# Mutating an antibody Fv against a streptococcal DUF4440 protein

The starting design was an antibody Fv modelled against strands and loops of a DUF4440 domain-containing protein from Streptococcus. Structures and outcomes alike came from computation, with nothing measured.

Target (possibly a single domain): MVEVVQKLSEKILAAIQTGNLQTVDSLISNNAVFVHMGVCLDKKGEFEAIEKGLIAVQKIDIAEEKTILSGATTIILRKLQLTAVVQGNEVTNPFVVAETYTKDNAGNWLLMSTTYTRIAIDYDDYHIS

Starting design, numbered sequentially along each chain: VH: QVQLVQSGAEVKKPGSSVKVSCKASGGTSSNYLYHWVRQAPGQGLEYLGYIATRNGYTNYNEKFKGRVTITADKSTSTAYMELSSLRSEDTAVYYCARRRIGSEKESRLYWGQGTMVTVSS VL: DVVMTQSPLSLPVTLGQPASISCRSSQSLVDDGGDTYLYWFQQRPGQSPRRLIYKVSNRDSGVPDRFSGSGSGTDFTLKISRVEAEDVGVYYCMQSVQMPRTFGQGTKLEIK

Structure prediction before any mutation:
């Protein structure tokens, strides 16, 4: 059960790194919200930002992962380094990323939110658990 | 050892197009950043744009928007720059440069030998 | 566009002596994350450009340690501690904080 949501998340992360979220469109709620260090986007805005290369994600290096299941809600927390190209500059930033999945009436899990919070302390000193 | 080999010199008429190739002979990553820069005779350097090969994202100097197209073919390790509606002021040496993305420290930038494009009426 | 202004534009130097090139930008080259996007390139006569320094002060692989970069905000310097004959060429600063990337006019270094 947790493994199903973890596999969905892996597909979404792979799609982000290709710059094309169309292959995972059915895995993401139409009401989904995306928060990038205080900037809020809806599903359409997130797809546009990634597909137009405003956030050209190149690599996601996951150091820690924690999955929390509670009824029809699953939260995946990750400590990761995200490498992106912004205006031709390669930038790597440390994040805690929280993904929230909810189960619909048909029993399908959908991504409902993703929140990127920059890690302000030394990366090696920060731990989720 | 990485080498970038560009296509040969070209003489073009105003209003036509040119497509310059840049073939890499080294490296095994699929994640590169290719830059295109030009230098008119006796002048400094002018940036055209880039392509990130992992996802095909491009960004162009607004001065050339609508006239420049940068592409890449990962299977042949080749990047291309096409400039359309050529004018005499587009006469320049065109350079490609490549670096690998995703290393812990910024990787070395490799340059092609340059391609002279002459636009002459 | 961000304007990059180099001085001097012509730099005759005696072999073995230091050389210093100034670069000034029309606006800050520091992004929201605190990185400074200032680069130095060398172009030897008849050759392609070569990157020497990335992000103000970091030498590219294979660049001799006699080359050093410094500066902050809008004011930057490339230094060559002891000029060698192979250092003849044109030196460009470049910014990448804002598209399009823009270069300085170039500084032609010559041996007296």
């Amino acid at each position: 059960m947790v493994e199903v949501v973890q596999k969905l998340s892996e597909k979404i992360l792979a799609a982000i790194q290709t710059g094309n979220l169309q292959t995972v469109d059915s895995l993401i709620s139409n009401n989904a919200v995306f928060v990038h260090m205080g900037v809020c986007l809806d599903k359409k805005g997130e797809f546009e930002a990634i597909e137009k290369g405003l956030i050209a994600v190149q690599k996601i290096d996951i150091a820690e992962e924690k999955t929390i299941l509670s009824g029809a809600t699953t939260i995946i927390l990750r400590k990761l380094q995200l490498t992106a190209v912004v205006q031709g500059n390669e930038v790597t930033n440390p994040f805690v990323v929280a993904e929230t999945y909810t189960k619909d009436n048909a029993g399908n899990w959908l991504l409902m939110s993703t929140t990127y919070t920059r890690i302000a302390i030394d990366y090696d000193d920060y731990h989720i658990s | 050892q990485v080498q970038l080999v560009q296509s040969g010199a070209e003489v073009k008429k105003p209003g036509s197009s040119v497509k310059v190739s840049c073939k890499a002979s080294g490296g095994t990553s699929s994640n590169y950043l290719y830059h295109w820069v030009r230098q008119a005779p006796g002048q400094g350097l002018e940036y055209l744009g880039y392509i990130a090969t992992r996802n095909g994202y491009t960004n162009y100097n607004e001065k050339f928007k609508g006239r420049v197209t940068i592409t890449a073919d990962k299977s042949t390790s080749t990047a291309y720059m096409e400039l359309s509606s050529l004018r005499s002021e587009d006469t320049a040496v065109y350079y490609c440069a490549r670096r690998r993305i995703g290393s812990e420290k910024e990787s070395r930038l490799y340059w092609g030998q340059g391609t002279m494009v002459t636009v002459s009426s | 566009d961000v304007v990059m202004t180099q001085s001097p534009l012509s730099l005759p130097v005696t072999l073995g002596q230091p050389a210093s090139i100034s670069c000034r930008s029309s606006q800050s080259l520091v992004d929201d994350g605190g990185d400074t996007y200032l680069y130095w390139f060398q172009q030897r006569p008849g050759q392609s450009p070569r990157r020497l320094i990335y992000k103000v002060s970091n030498r590219d692989s294979g660049v001799p340690d006699r080359f050093s970069g410094s500066g902050s905000g809008t004011d930057f310097t490339l230094k060559i501690s002891r000029v060698e004959a192979e250092d003849v060429g044109v030196y460009y600063c470049m910014q990448s904080v804002q598209m399009p990337r823009t270069f300085g006019q170039g500084t032609k270094l010559e041996i007296k």

The interface centred on target Q87 to E90. Heavy-chain L33 and Y50 covered target G88, heavy-chain R99 formed a salt bridge with target E90, and heavy-chain I101 lay across target Q58, V85 and E90. Light-chain Y37, S96 and R101 surrounded target N89.

## Heavy-chain A52L

The predicted effect of heavy-chain A52L, in CDR-H2, was positive. Alanine had made no lasting contact, whereas leucine reached target V85, probably adding hydrophobic burial. This variant became the current lead.

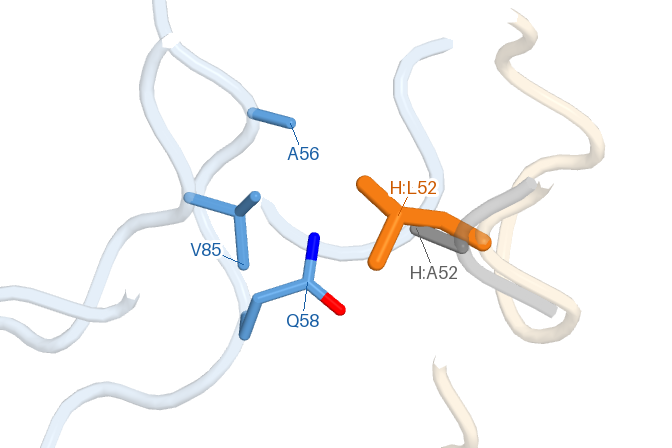
Heavy-chain A52L, with the old side chain gray, the new one orange, and target A56, Q58 and V85 blue. Only one of the repeated predictions is pictured each time, with dashes for its possible hydrogen bonds; only those that persist from model to model count as bonds in the text.

## Heavy-chain R99E and G102V

Heavy-chain R99E and G102V, in CDR-H3, scored about level with the current lead and were not kept. Glutamate gave up the salt bridge to target E90. Valine retained the backbone hydrogen bond to that residue and added packing against target Q58, K59 and T83, so loss and gain may have cancelled.

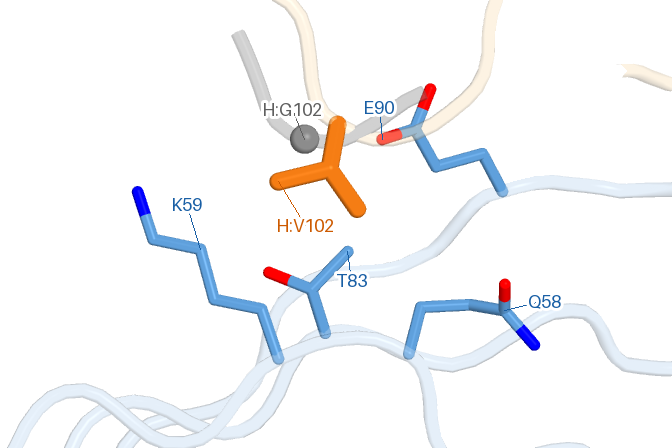
Heavy-chain G102V beside target Q58, K59, T83 and E90.

## Heavy-chain L52K and R54W

Together, heavy-chain L52K and R54W greatly underperformed the current lead in silico. Leucine had touched target V85, and arginine had hydrogen-bonded to the target Q58 backbone. The variant could not be placed reliably, leaving no new contacts to interpret.

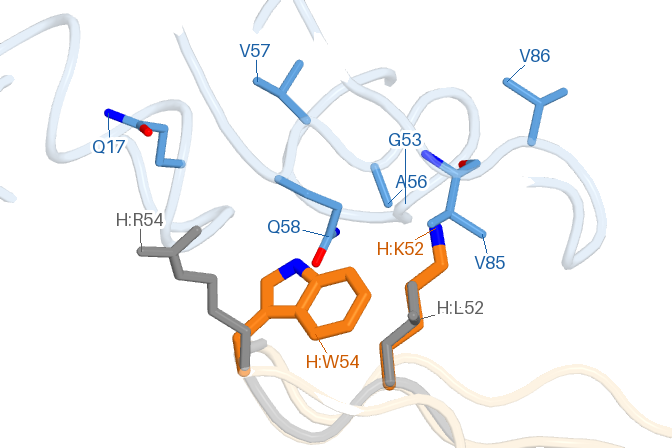
Heavy-chain L52K and R54W laid onto the earlier design's pose, near target Q17, Q58 and V85.

## Heavy-chain L33W

Heavy-chain L33W, in CDR-H1, was inferior to the current lead by the score. Tryptophan kept leucine's contact with target G88, reached V85 and hydrogen-bonded to E90. However, heavy-chain Y50 and light-chain M99 lost contacts with target Q87, and heavy-chain I101 left target V85, suggesting that the large ring crowded its neighbours.

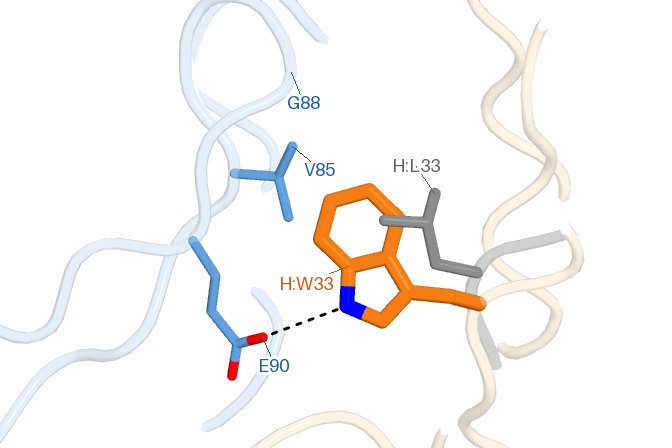
Heavy-chain L33W with target V85, G88 and E90.

## Heavy-chain Y57F and light-chain R101N

The variant combining heavy-chain Y57F with light-chain R101N outperformed in silico and became the current lead. In CDR-H2, phenylalanine extended tyrosine's contacts with target K52 and G53 to E51 and A56, perhaps settling closer without the hydroxyl. In CDR-L3, asparagine gave up arginine's hydrogen bonds to target G88 and N89. Neither mutation was tested alone, so neither could take the credit.

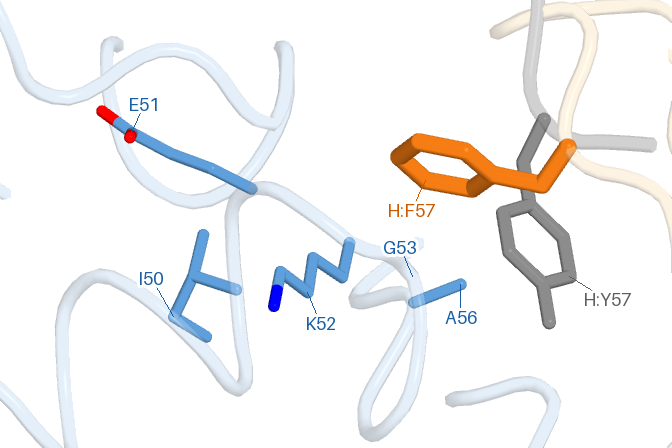
Heavy-chain Y57F near target E51, K52, G53 and A56.

## Heavy-chain F57K and G102Y

With heavy-chain F57K and G102Y, the Fv was expected to be a much weaker binder than the current lead. Lysine only grazed target K52 and G53, while tyrosine lay against target K59 and T83 and kept the backbone bond to E90. Losing the ring and placing a positive charge near target K52 may have hurt, though tyrosine's bulk could also have contributed.

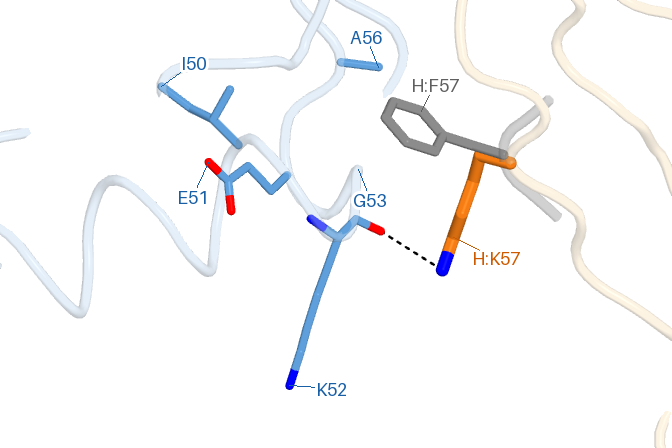
Heavy-chain F57K beside target E51, K52, G53 and A56.

## Light-chain S96H

Light-chain S96H, in CDR-L3, had a strongly negative predicted effect. Histidine preserved serine's hydrogen bonding to target N89 and added packing on G88 and N89. Elsewhere, bonds from heavy-chain N55 to the target T18 backbone and from light-chain K55 to the target E90 backbone disappeared. Fitting the ring may have shifted the Fv.

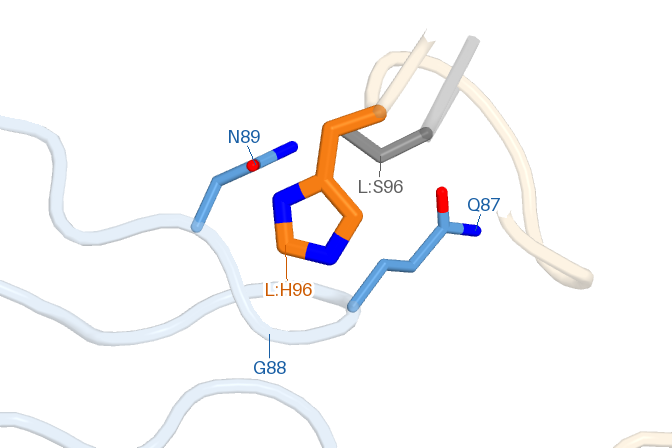
Light-chain S96H with target Q87, G88 and N89.

## Light-chain K55I

In CDR-L2, light-chain K55I underperformed the current lead in silico. Lysine had hydrogen-bonded to the target E90 backbone, whereas the shorter, nonpolar isoleucine found no stable contact. That loss plausibly mattered, although heavy-chain N55 also released target T18.

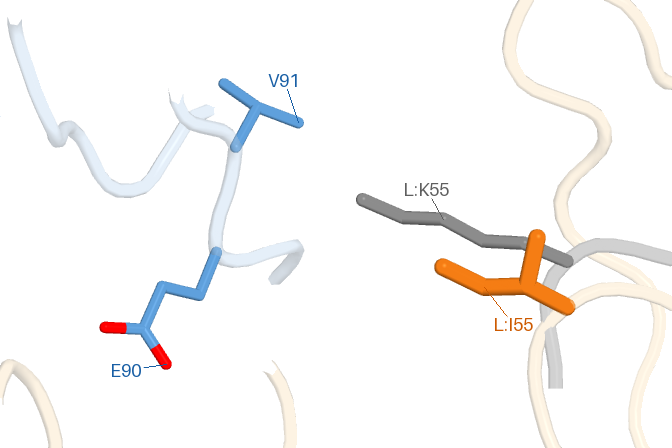
Light-chain K55I near target E90 and V91.

## Heavy-chain L33T and R54Y

Heavy-chain L33T with R54Y was far inferior to the current lead by the score. Threonine lost leucine's contact with target G88. Tyrosine exchanged arginine's bonds to the target Q17 and Q58 backbones for packing on T18, A56 and Q58, and heavy-chain F57 lost some contacts. The new packing apparently could not repay these losses.

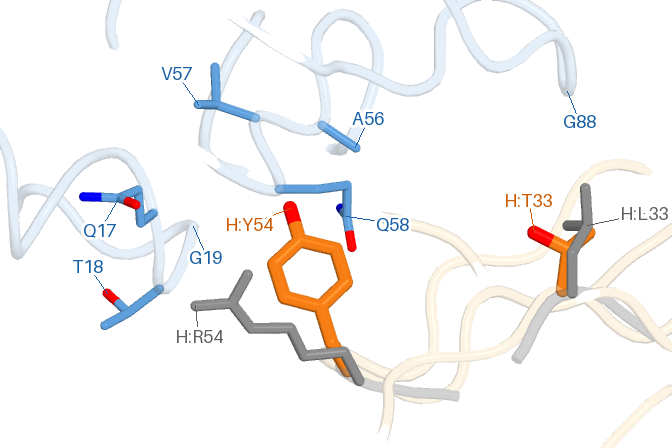
Heavy-chain R54Y and L33T with target Q17, T18, A56, Q58 and G88.

## Heavy-chain Y50T and L52H

The predicted effect of heavy-chain Y50T and L52H, both in CDR-H2, was strongly negative. Threonine lost tyrosine's packing on target Q87 and G88 and its bond to the G88 backbone. Histidine still touched target V85, but heavy-chain L33 left target G88. Uncovering that loop was a likely cost, and histidine's polarity possibly another.

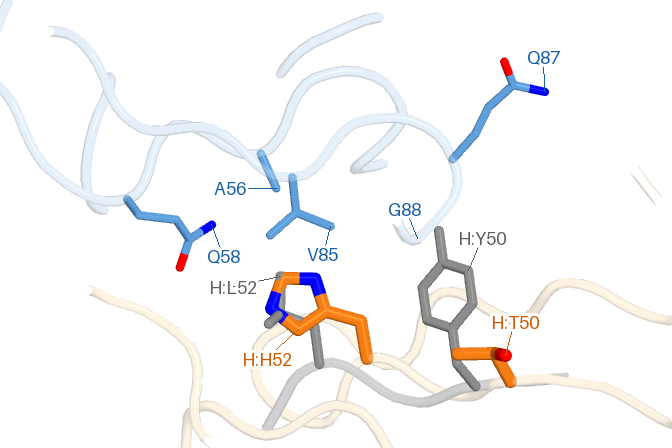
Heavy-chain L52H and Y50T beside target V85, Q87 and G88.

## Light-chain Y37H

Light-chain Y37H, in CDR-L1, was superior by the score and became the current lead. Tyrosine had rested against target N89 and V91, while the smaller histidine touched only N89. These contacts did not explain the gain.

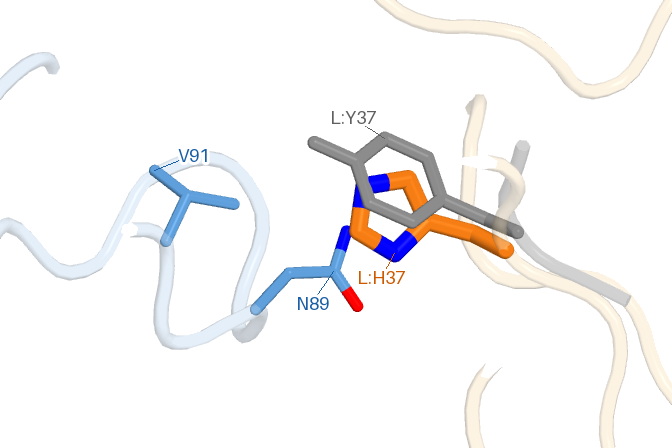
Light-chain Y37H with target N89 and V91.

## Heavy-chain F57L and R99Q

The variant carrying heavy-chain F57L and R99Q was expected to be a weaker binder than the current lead. Leucine retained only target G53 from the patch phenylalanine had covered, and neutral glutamine lost the salt bridge to target E90. Either change could have been responsible.

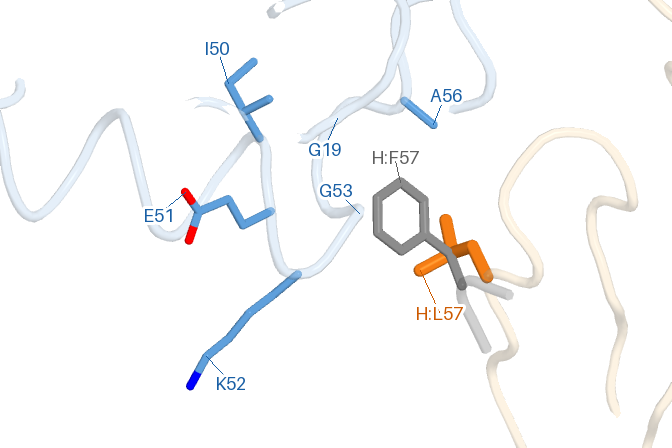
Heavy-chain F57L near target E51, K52, G53 and A56.

## Heavy-chain L52S

Heavy-chain L52S underperformed the current lead in silico by a wide margin. Serine lost leucine's contact with target V85, and heavy-chain N31 and R54 lost hydrogen bonds to target Q58. Although heavy-chain L33 now reached target V85, a small polar residue seemed unable to hold CDR-H2 in place.

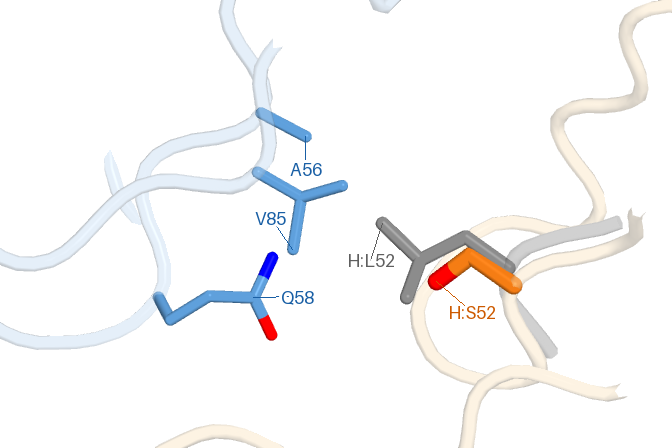
Heavy-chain L52S beside target A56, Q58 and V85.

## Heavy-chain R54N

Heavy-chain R54N had a negative predicted effect. Arginine had bonded to the backbones of target Q17 and Q58, which asparagine merely brushed, probably for lack of reach. Heavy-chain N31, N55 and F57 also lost contacts.

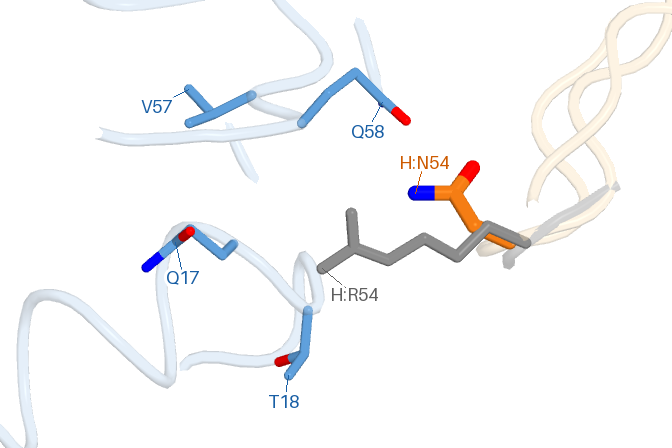
Heavy-chain R54N with target Q17, T18 and Q58.

## Heavy-chain R54H

By the score, heavy-chain R54H was far inferior to the current lead. Histidine replaced arginine's backbone bonds with glancing contact at target A56 and Q58, and the same neighbouring contacts vanished. This again suggested a need for a long hydrogen-bond donor, but left unexplained why histidine cost more than asparagine.

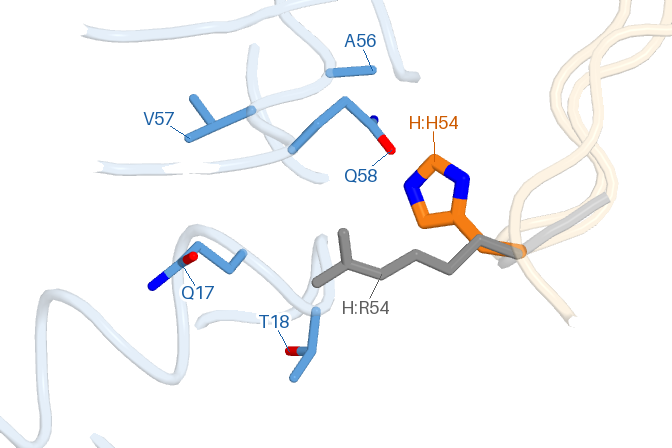
Heavy-chain R54H near target Q17, A56 and Q58.

## Heavy-chain Y50Q

Heavy-chain Y50Q was expected to give a weaker binder than the current lead. Glutamine kept the hydrogen bond to the target G88 backbone but lost the packing against Q87 and G88, implying that tyrosine's ring contributed in its own right.

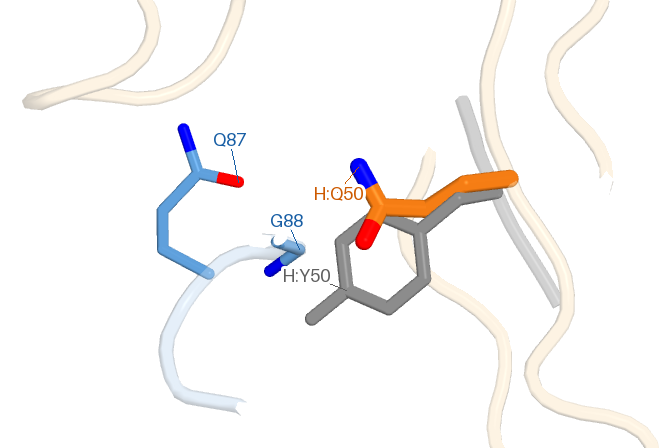
Heavy-chain Y50Q beside target Q87 and G88.

## Light-chain D31N and M99S

Light-chain D31N and M99S together greatly underperformed the current lead in silico. In CDR-L1, asparagine skimmed target V91 as aspartate had, while in CDR-L3 serine lost most of methionine's contact with target Q87. Light-chain G33 also lost its backbone bond to target R118. Reduced packing or the removed negative charge could have contributed.

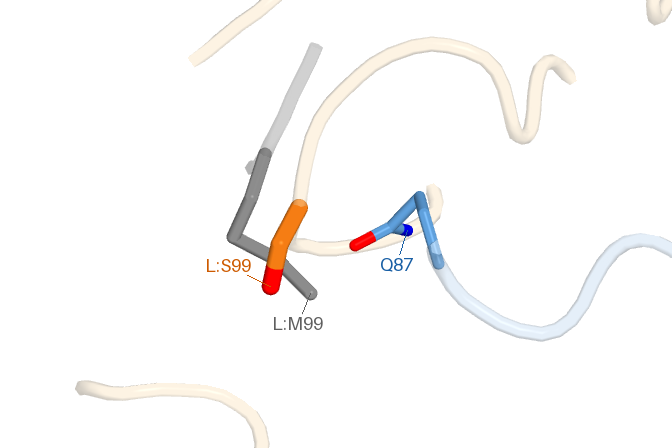
Light-chain M99S with target Q87.

## The resulting design

The best design carried heavy-chain A52L and Y57F with light-chain Y37H and R101N. It was far superior to the start by the score, and its interface was predicted with confidence. In this model, light-chain N101 hydrogen-bonded to target Q87.

Final design: VH: QVQLVQSGAEVKKPGSSVKVSCKASGGTSSNYLYHWVRQAPGQGLEYLGYILTRNGFTNYNEKFKGRVTITADKSTSTAYMELSSLRSEDTAVYYCARRRIGSEKESRLYWGQGTMVTVSS VL: DVVMTQSPLSLPVTLGQPASISCRSSQSLVDDGGDTHLYWFQQRPGQSPRRLIYKVSNRDSGVPDRFSGSGSGTDFTLKISRVEAEDVGVYYCMQSVQMPNTFGQGTKLEIK

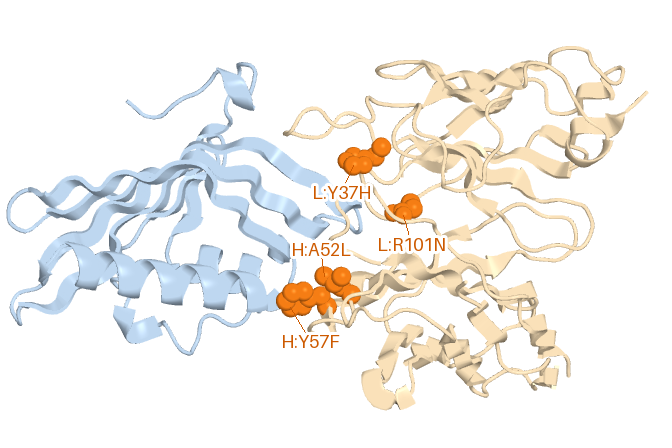
The whole final complex, with the target pale blue, the binder pale orange and the side chains that differ from the start as orange spheres.

## What this target wants from a binder

The predictions favored close packing around target V85, Q87 and G88, supplied by leucines at heavy-chain 33 and 52, tyrosine at heavy-chain 50 and probably methionine at light-chain 99. They also favored long donors directed at the target backbone: arginine at heavy-chain 54 for target Q17 and Q58, and lysine at light-chain 55 for target E90. Beside target N89, a small serine at light-chain 96 and histidine at light-chain 37 were preferred. Phenylalanine at heavy-chain 57, against the end of the target helix, and the salt bridge from heavy-chain R99 to target E90 looked useful, though only paired mutations tested them.

The predictions argued against bulky rings at heavy-chain 33 or light-chain 96, shorter replacements for heavy-chain R54, a small polar residue at heavy-chain 52, and removal of the ring at heavy-chain 50. Extra local contacts were a poor guide when they came with losses elsewhere in the interface.